# A nanobody against ribosomal protein uL14

The starting design is a nanobody (VHH) that lays its three CDR loops against a group of strands and adjoining loops on its target, large ribosomal subunit protein uL14 from Elusimicrobium minutum.

Target sequence: MIQLRSIINVADNSGARKVQCFKVRGGHHRDIATLGDVIMCSVRDAIPTSSIKKGDVVRAVVVRVAREKRRKDGSYIRFDENAVCIINENGEPKGTRVFGPIARELRDKNFLKIISLAPEVI

Starting design: QVQLVESGGGVVQPGRSLRLSCAASGFTSSFVNMGWYRQAPGKQRELVASIIPEVGLTNYADSVKGRFTISRDNSKNTMYLQMNSLKPEDTAVYYCAKSRFYDDSNKRYWGQGTQVTVSS

Predicted complex (target, then binder):
Amino acid sequence: MIQLRSIINVADNSGARKVQCFKVRGGHHRDIATLGDVIMCSVRDAIPTSSIKKGDVVRAVVVRVAREKRRKDGSYIRFDENAVCIINENGEPKGTRVFGPIARELRDKNFLKIISLAPEVI
Amino acid sequence: QVQLVESGGGVVQPGRSLRLSCAASGFTSSFVNMGWYRQAPGKQRELVASIIPEVGLTNYADSVKGRFTISRDNSKNTMYLQMNSLKPEDTAVYYCAKSRFYDDSNKRYWGQGTQVTVSS
């Protein structure tokens, strides 16, 4: 799970490397985000030549969580890190590549372009 | 029309303080991000400090942590940068900036800049 003020790795080539969550979308008073949730973040670290700069505010979608999540078939999914991808207001990815595996829950949330850019969906 | 006006720059000796102000006009809605950037001759413009007004979350360049403080006066629609313990390497043109969002047509509003010169 991802809490407010959490610092999270970016799993795409958008130019942002690390972001800090300050708002969870999808209702009032939300403090915790999980797979497929959209969050508002401040960029904490970015590639120096990127159009995205440290301090910028971005939207991101949670693509990996380090906490185990039980699926309907009784299996569990857990990643070795929390990670997000940067998206625009329409939910489209800012980057052109996604690094590492992402959760298949993003397909259920209709992040199909991000799914298509990922090397592995689990 | 959005206008940002910086003030408070000047020439000071090392170790002294300055307070920069950024007055904003022409705005009818909240901004998501406010910040101070600086540009030294021959270098790219870099973030000095930022604040997200809704939640008060701040971010500082490593080179200014502990010395500079960003703040906002909501009643006056004014943003400040308190610069303490100034060093020669702080010499630059300082710009205030405000944006609604990074991908809002890539629009960030800039002021004209104010010169800060730190020399003995």
């Amino acid at each position: 799970m991802i809490q407010l003020r959490s610092i999270i790795n970016v799993a795409d080539n958008s130019g942002a490397r690390k972001v800090q969550c300050f708002k969870v979308r999808g209702g009032h008073h939300r403090d915790i985000a999980t797979l497929g949730d959209v969050i508002m973040c401040s960029v904490r670290d970015a590639i120096p030549t990127s159009s995205i700069k440290k301090g910028d505010v971005v939207r991101a979608v949670v693509v990996r969580v380090a906490r185990e999540k039980r699926r309907k078939d009784g299996s569990y999914i857990r990643f070795d890190e929390n990670a997000v991808c940067i998206i625009n207001e329409n939910g489209e990815p800012k980057g052109t590549r996604v690094f590492g595996p992402i959760a298949r829950e993003l397909r259920d949330k209709n992040f199909l372009k991000i799914i298509s850019l990922a090397p592995e969906v689990i | 029309q959005v206008q940002l006006v910086e003030s408070g720059g000047g020439v000071v000796q090392p170790g002294r303080s300055l307070r920069l102000s950024c007055a904003a006009s022409g705005f009818t809605s909240s901004f998501v991000n406010m910040g101070w950037y600086r540009q030294a001759p021959g270098k790219q413009r870099e973030l000095v400090a930022s604040i997200i007004p809704e939640v008060g979350l701040t971010n500082y360049a490593d080179s200014v942590k502990g010395r500079f403080t960003i703040s906002r006066d909501n009643s006056k629609n004014t943003m400040y940068l308190q610069m303490n313990s100034l060093k020669p390497e702080d010499t630059a043109v300082y710009y205030c900036a405000k944006s609604r969002f990074y991908d809002d047509s890539n629009k960030r509003y800039w002021g004209q800049g104010t010169q800060v010169t730190v020399s003995s």

Numbering is sequential along each chain. The binder's CDR2 covers target Phe22, while CDR1 reaches the backbone of target Gly55. In CDR3, Phe101 rests on target Met40, Val57, Val58 and Arg59, and Asp103 and Arg108 form salt bridges with target Arg59 and Asp56, respectively.

All structures and binding effects here come from computation, not measurement. Each candidate is built from and compared with the template, the best design so far.

## 1. Val32Ile, Asn33Gln, Glu54Ala, Val55Ile

These CDR1 and CDR2 mutations are predicted to stabilize the complex, and the candidate becomes the template. Ile32 now reaches target Phe22, while Ile55 adds packing against target Leu4 and a backbone hydrogen bond to target Arg5. Gln33 preserves the bond to target Gly55, and Ala54 gives up a salt bridge to target Lys23. Broader nonpolar contact may outweigh that loss, though no mutation is isolated.

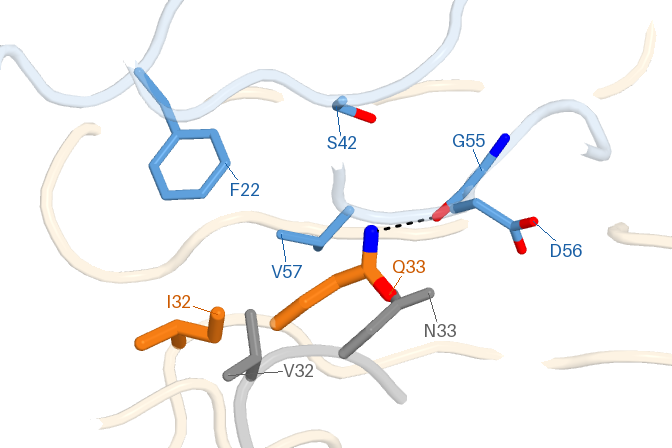
Asn33Gln and Val32Ile near target Phe22, Gly55 and Val57, with old side chains gray, new ones orange and target residues blue. Each close-up shows one of several predicted models, with close polar atoms joined by dashes; the text follows the consensus of the predictions, so the two can differ.

## 2. Phe101Met, Asp104Lys

This CDR3 pair is computed to be strongly unfavorable. In the template, Phe101 lies against target Met40 and Val57, and Asp104 pairs with target Arg59. The candidate cannot be placed reliably, perhaps because lysine turns that attraction into repulsion.

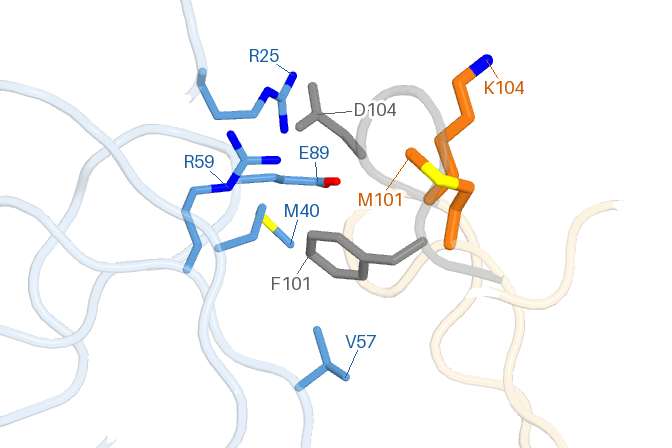
Asp104Lys and Phe101Met with target Met40, Val57, Arg59 and Glu89.

## 3. Lys107Glu

Reversing this CDR3 charge is predicted to stabilize the complex greatly, and Glu107 is carried forward. Neither side chain touches the target consistently. Nearby, Phe101 gains contact with target Val58 and Asp104 with target Asn88, although Asp103 approaches the like-charged target Glu89. The benefit may be indirect, through loop shape or overall charge.

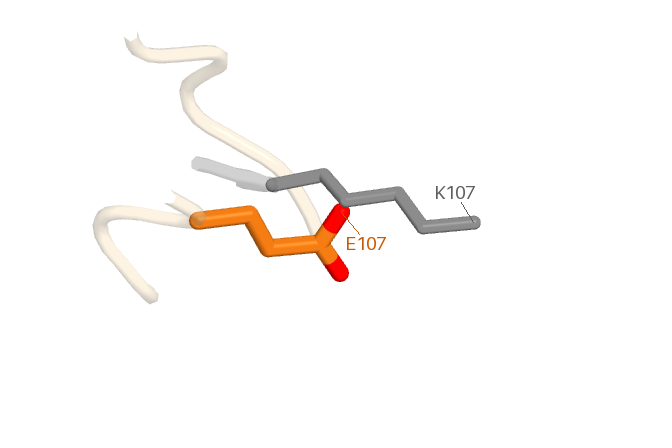
Lys107Glu, with no target residue close enough to draw.

## 4. Tyr102Leu

Leucine at this CDR3 position is computed to be highly unfavorable. Like the template's tyrosine, it makes no lasting target contact, yet Ile32 loses target Val57 and Phe101 loses target Val58. The aromatic ring may help shape the loops that do bind.

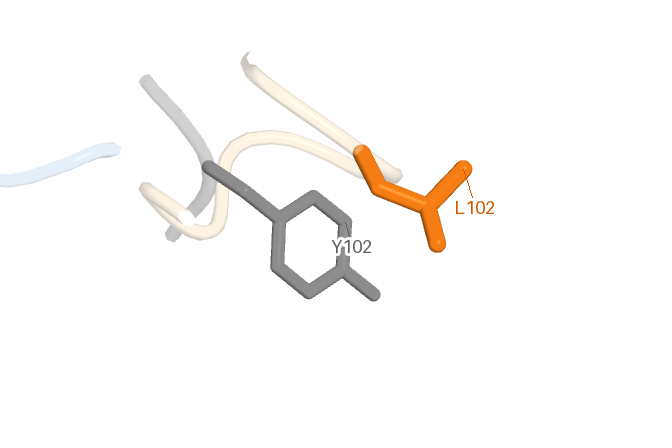
Tyr102Leu, with the old binder overlaid on the new pose and no target residue within drawing range.

## 5. Ser30Gly, Gln33Ala, Ile55Thr, Phe101Met

Together, these mutations across all three CDRs are predicted to destabilize the complex severely. Ala33 loses the hydrogen bond to target Gly55, and the smaller, polar Thr55 leaves target Leu4 and Arg5, only grazing Phe22. Met101 trades target Val58 for Arg59, while position 30 stays out of contact. The pose shifts, and new packing by binder Phe31 apparently fails to compensate.

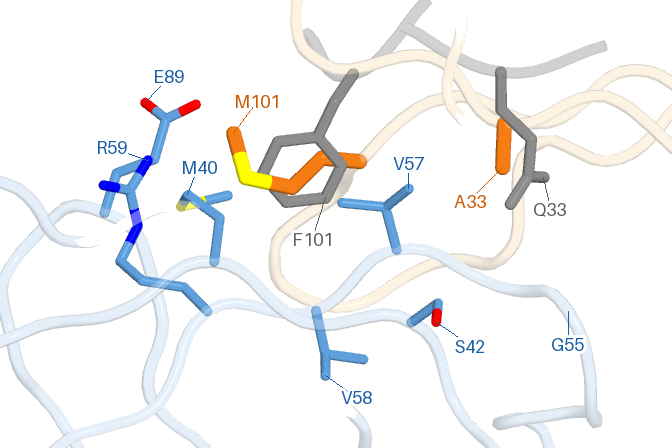
Phe101Met and Gln33Ala beside target Met40, Gly55, Val57 and Arg59.

## 6. Ile55Val, Leu57Ile, Ser99Lys, Glu107Lys

This CDR2 and CDR3 set is computed to be very unfavorable, and no dependable pose emerges. It alters the side chains covering target Leu4, Arg5, Gln20 and Phe22, and puts lysines at two noncontacting positions. Undoing the gain of candidate 3 probably contributes.

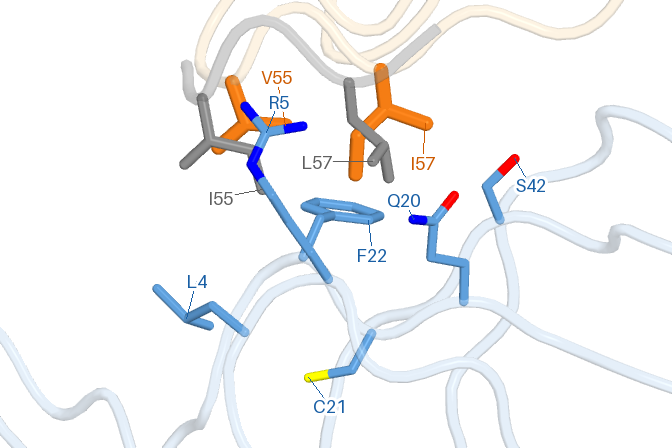
Leu57Ile and Ile55Val near target Leu4, Arg5, Gln20 and Phe22.

## 7. Met34Val, Ser99Thr

These mutations, in CDR1 and CDR3, are computed to be favorable and join the template. Neither position has a steady target contact before or after, so contacts do not explain the gain. Both new residues are beta-branched, which might steady the loop bases.

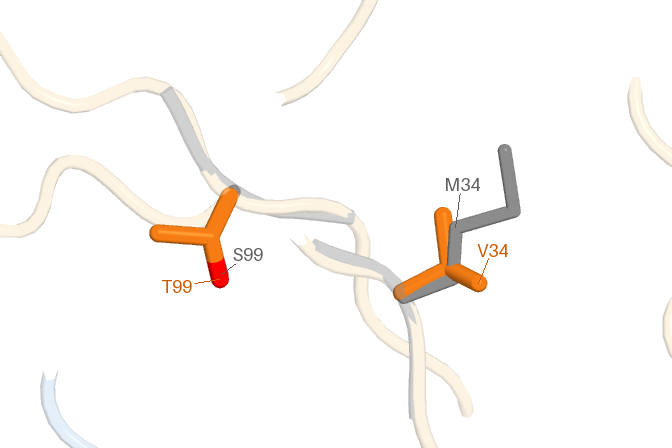
Met34Val and Ser99Thr, with no target residue near enough to show.

## 8. Phe101Val

Shrinking this CDR3 side chain is predicted to destabilize the complex substantially. Valine still meets target Met40 and Val57 but misses Val58, and binder Asn59 loses its hydrogen bond to target Val43. Despite new backbone hydrogen bonds from CDR3, this nonpolar patch seems to need a longer reach than valine offers.

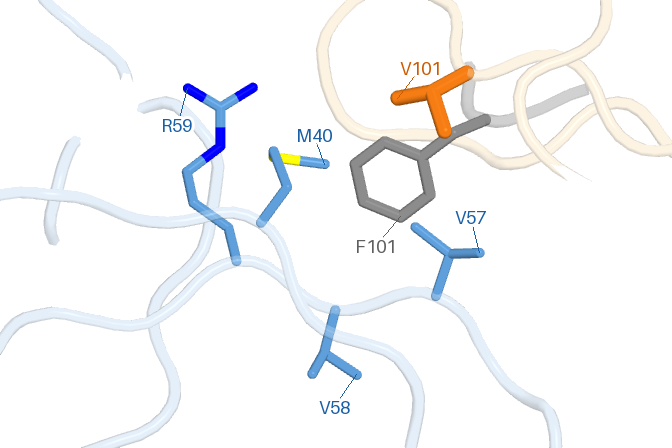
Phe101Val against target Met40, Val57, Val58 and Arg59.

## 9. Ile55Trp, Leu57Phe

Two aromatics in CDR2 are computed to be strongly unfavorable. Both touch target Phe22, but neither keeps its predecessor's contact with target Arg5, and Trp55 also leaves target Leu4. Binder Gly56 picks up a backbone bond to that arginine, yet Ile32 loses target Phe22, suggesting that the rings crowd out useful packing.

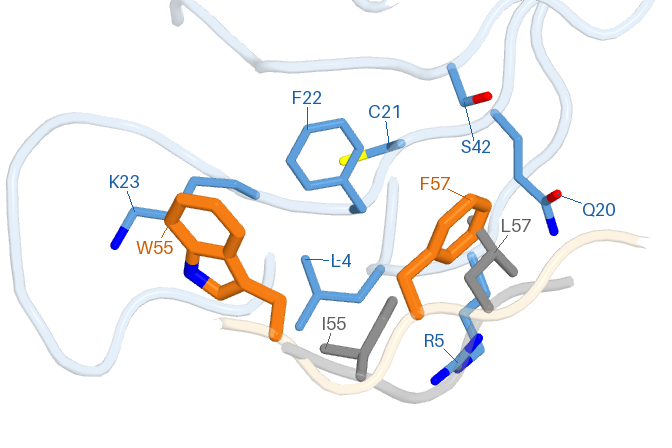
Leu57Phe and Ile55Trp among target Arg5, Gln20, Phe22 and Lys23.

## 10. Leu57Asn, Asn59Glu, Phe101Met, Asn106Lys

Changing CDR2 and CDR3 this way is predicted to destabilize the complex sharply, leaving the pose uncertain. In the template, Asn59 hydrogen-bonds to target Ser42 and the Val43 backbone, and Asn106 to the target's Val57 backbone. Longer, charged replacements may fit these sites poorly, though the other two mutations could also disturb packing.

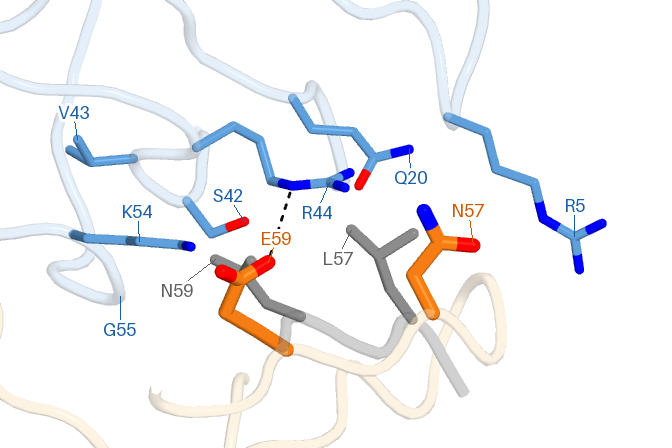
Asn59Glu and Leu57Asn with target Arg5, Gln20, Ser42 and Val43.

## 11. Gly56Tyr, Asp104Tyr, Asn106Arg, Arg108Tyr

This combination, mostly in CDR3, is computed to be highly unfavorable and yields no trustworthy pose. It removes the salt-bridge partners of target Arg59 and Asp56, replaces the asparagine bonded to target Val57, and adds CDR2 bulk near target Arg5. Any of these could matter.

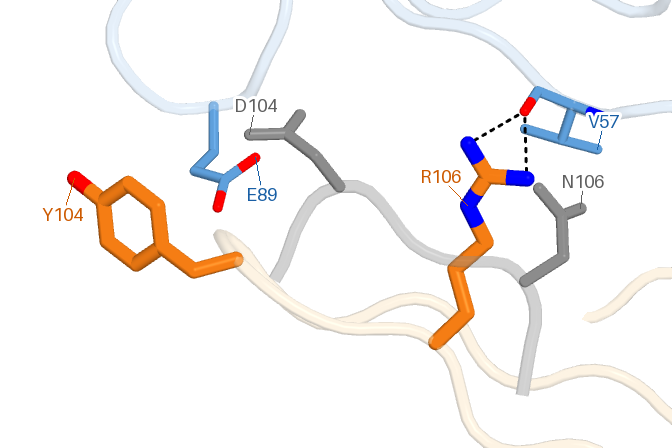
Asp104Tyr and Asn106Arg near target Val57 and Glu89, with the old binder overlaid on the new pose.

## 12. Phe101Asp

An acid at this CDR3 position is predicted to destabilize the complex greatly. Asp101 abandons target Met40, Val57 and Val58 for salt bridges with target Lys23 and Arg25, and binder Asp62 loses its bridge to target Lys54. The new ion pairs apparently cannot replace the ring's nonpolar packing.

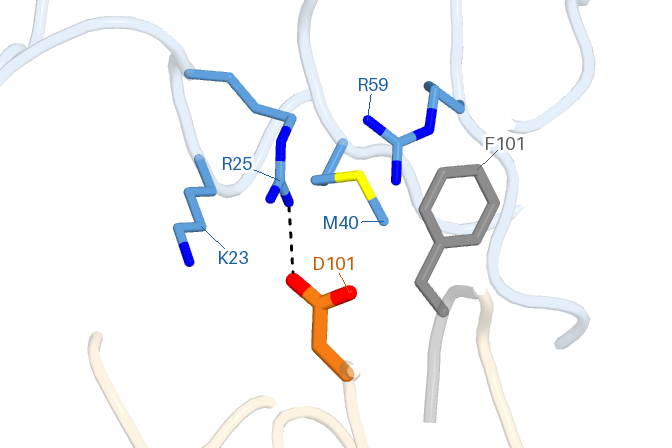
Phe101Asp with target Lys23, Arg25, Met40 and Arg59, the old binder superimposed on the new pose.

## 13. Ile32Phe, Asn59Trp

Enlarging these CDR1 and CDR2 residues is computed to be very unfavorable, with no reliable placement. The template's Ile32 fits against target Phe22 and Val57, where a ring may be too large. Tryptophan probably cannot reproduce the asparagine's hydrogen bonds to target Ser42 and Val43.

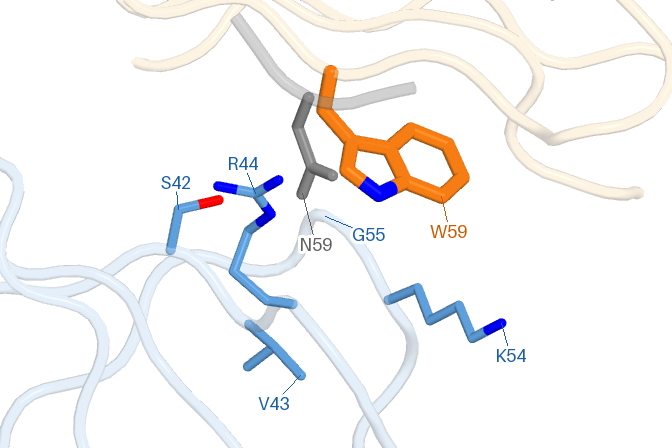
Asn59Trp beside target Ser42, Val43 and Arg44.

## 14. Gln33Ala, Val34Met, Leu57Ile, Phe101Met

These mutations across the three CDRs are computed to be roughly neutral, so the template stays. Ala33 loses the bond to target Gly55, Ile57 adds contact with target Phe22, Met101 keeps target Met40 and Val57, and position 34 remains out of contact. Gains and losses may cancel. Gln33Ala and Phe101Met also appear in candidate 5, so their tolerance here casts suspicion on its Ile55Thr, without proving it responsible.

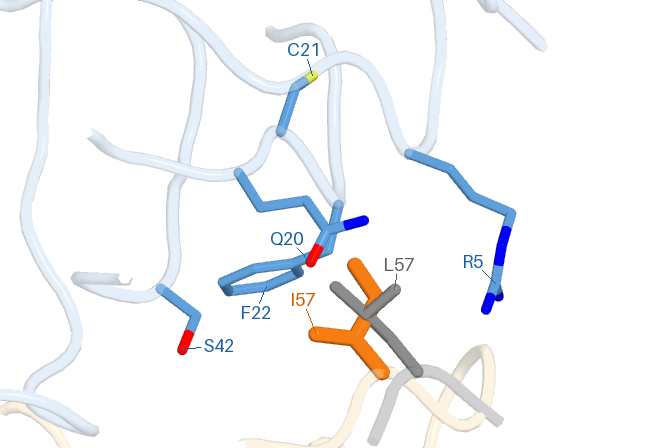
Leu57Ile near target Arg5, Gln20 and Phe22.

## 15. Ile52Phe, Asp104Lys

This pair is predicted to destabilize the complex severely, and its pose is unresolved. Phenylalanine may crowd target Phe22 from CDR2, while the CDR3 lysine cannot pair with target Arg59. The echo of candidate 2 implicates the charge reversal, although it is never tested alone.

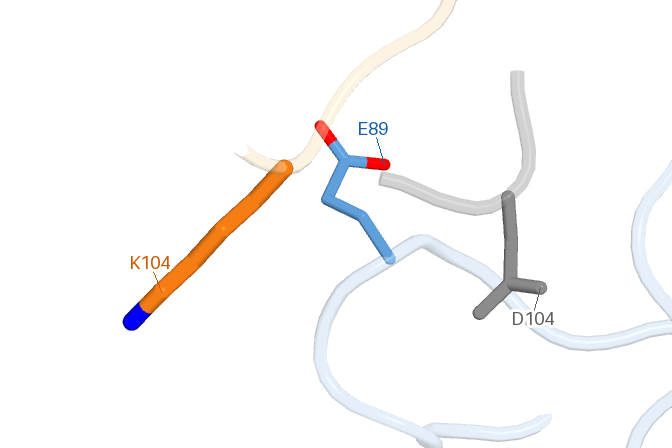
Asp104Lys near target Glu89, with the old binder overlaid on the new pose.

## 16. Gln33Asn, Ala54Glu, Ile55Val, Gly56Asp

Three returns to starting residues, plus an aspartate in CDR2, are computed to be strongly unfavorable. Asn33 keeps the bond to target Gly55, but Val55 no longer packs against target Leu4 and Arg5, and neither new acid finds a salt bridge. The binder shifts and Ile32 loses target Phe22 and Val57, so reduced nonpolar contact is a plausible cause.

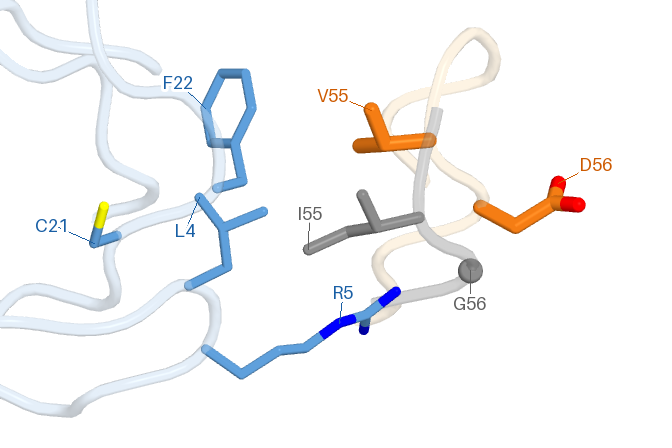
Ile55Val and Gly56Asp beside target Leu4, Arg5 and Phe22.

## The final design and what the target favors

The best design is candidate 7, predicted to bind far better than the start. It carries Val32Ile, Asn33Gln, Met34Val, Glu54Ala, Val55Ile, Ser99Thr and Lys107Glu.

Final design: QVQLVESGGGVVQPGRSLRLSCAASGFTSSFIQVGWYRQAPGKQRELVASIIPAIGLTNYADSVKGRFTISRDNSKNTMYLQMNSLKPEDTAVYYCAKTRFYDDSNERYWGQGTQVTVSS

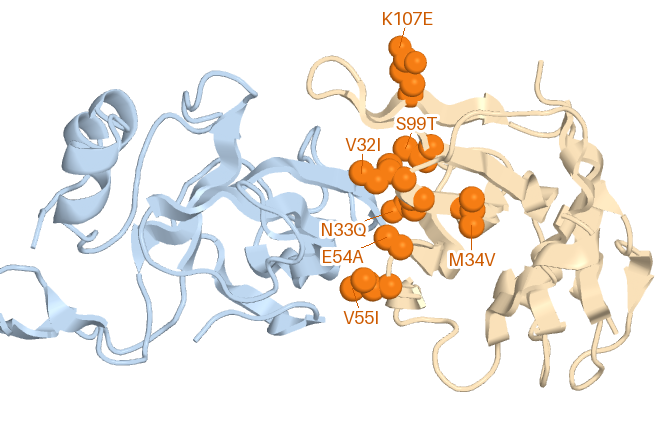
The final complex, with the target pale blue, the binder pale orange and side chains that differ from the start as orange spheres.

The predictions favor medium-sized aliphatic side chains at binder positions 32, 52, 55 and 57, covering target Phe22 and its surroundings. Binder position 101 suits a large nonpolar residue against target Met40, Val57 and Val58: phenylalanine is favored over valine and aspartate, and methionine is tolerated in one combination.

Around this core, they favor amides at binder positions 33, 59 and 106 that hydrogen-bond to the target backbone, with Asp104 and Arg108 opposite target Arg59 and Asp56. Binder Tyr102 and Glu107 matter even without direct contact. The predictions argue against lysine at 107 and, on evidence from combined mutations only, against lysine at 104 or extra aromatic bulk in CDR2.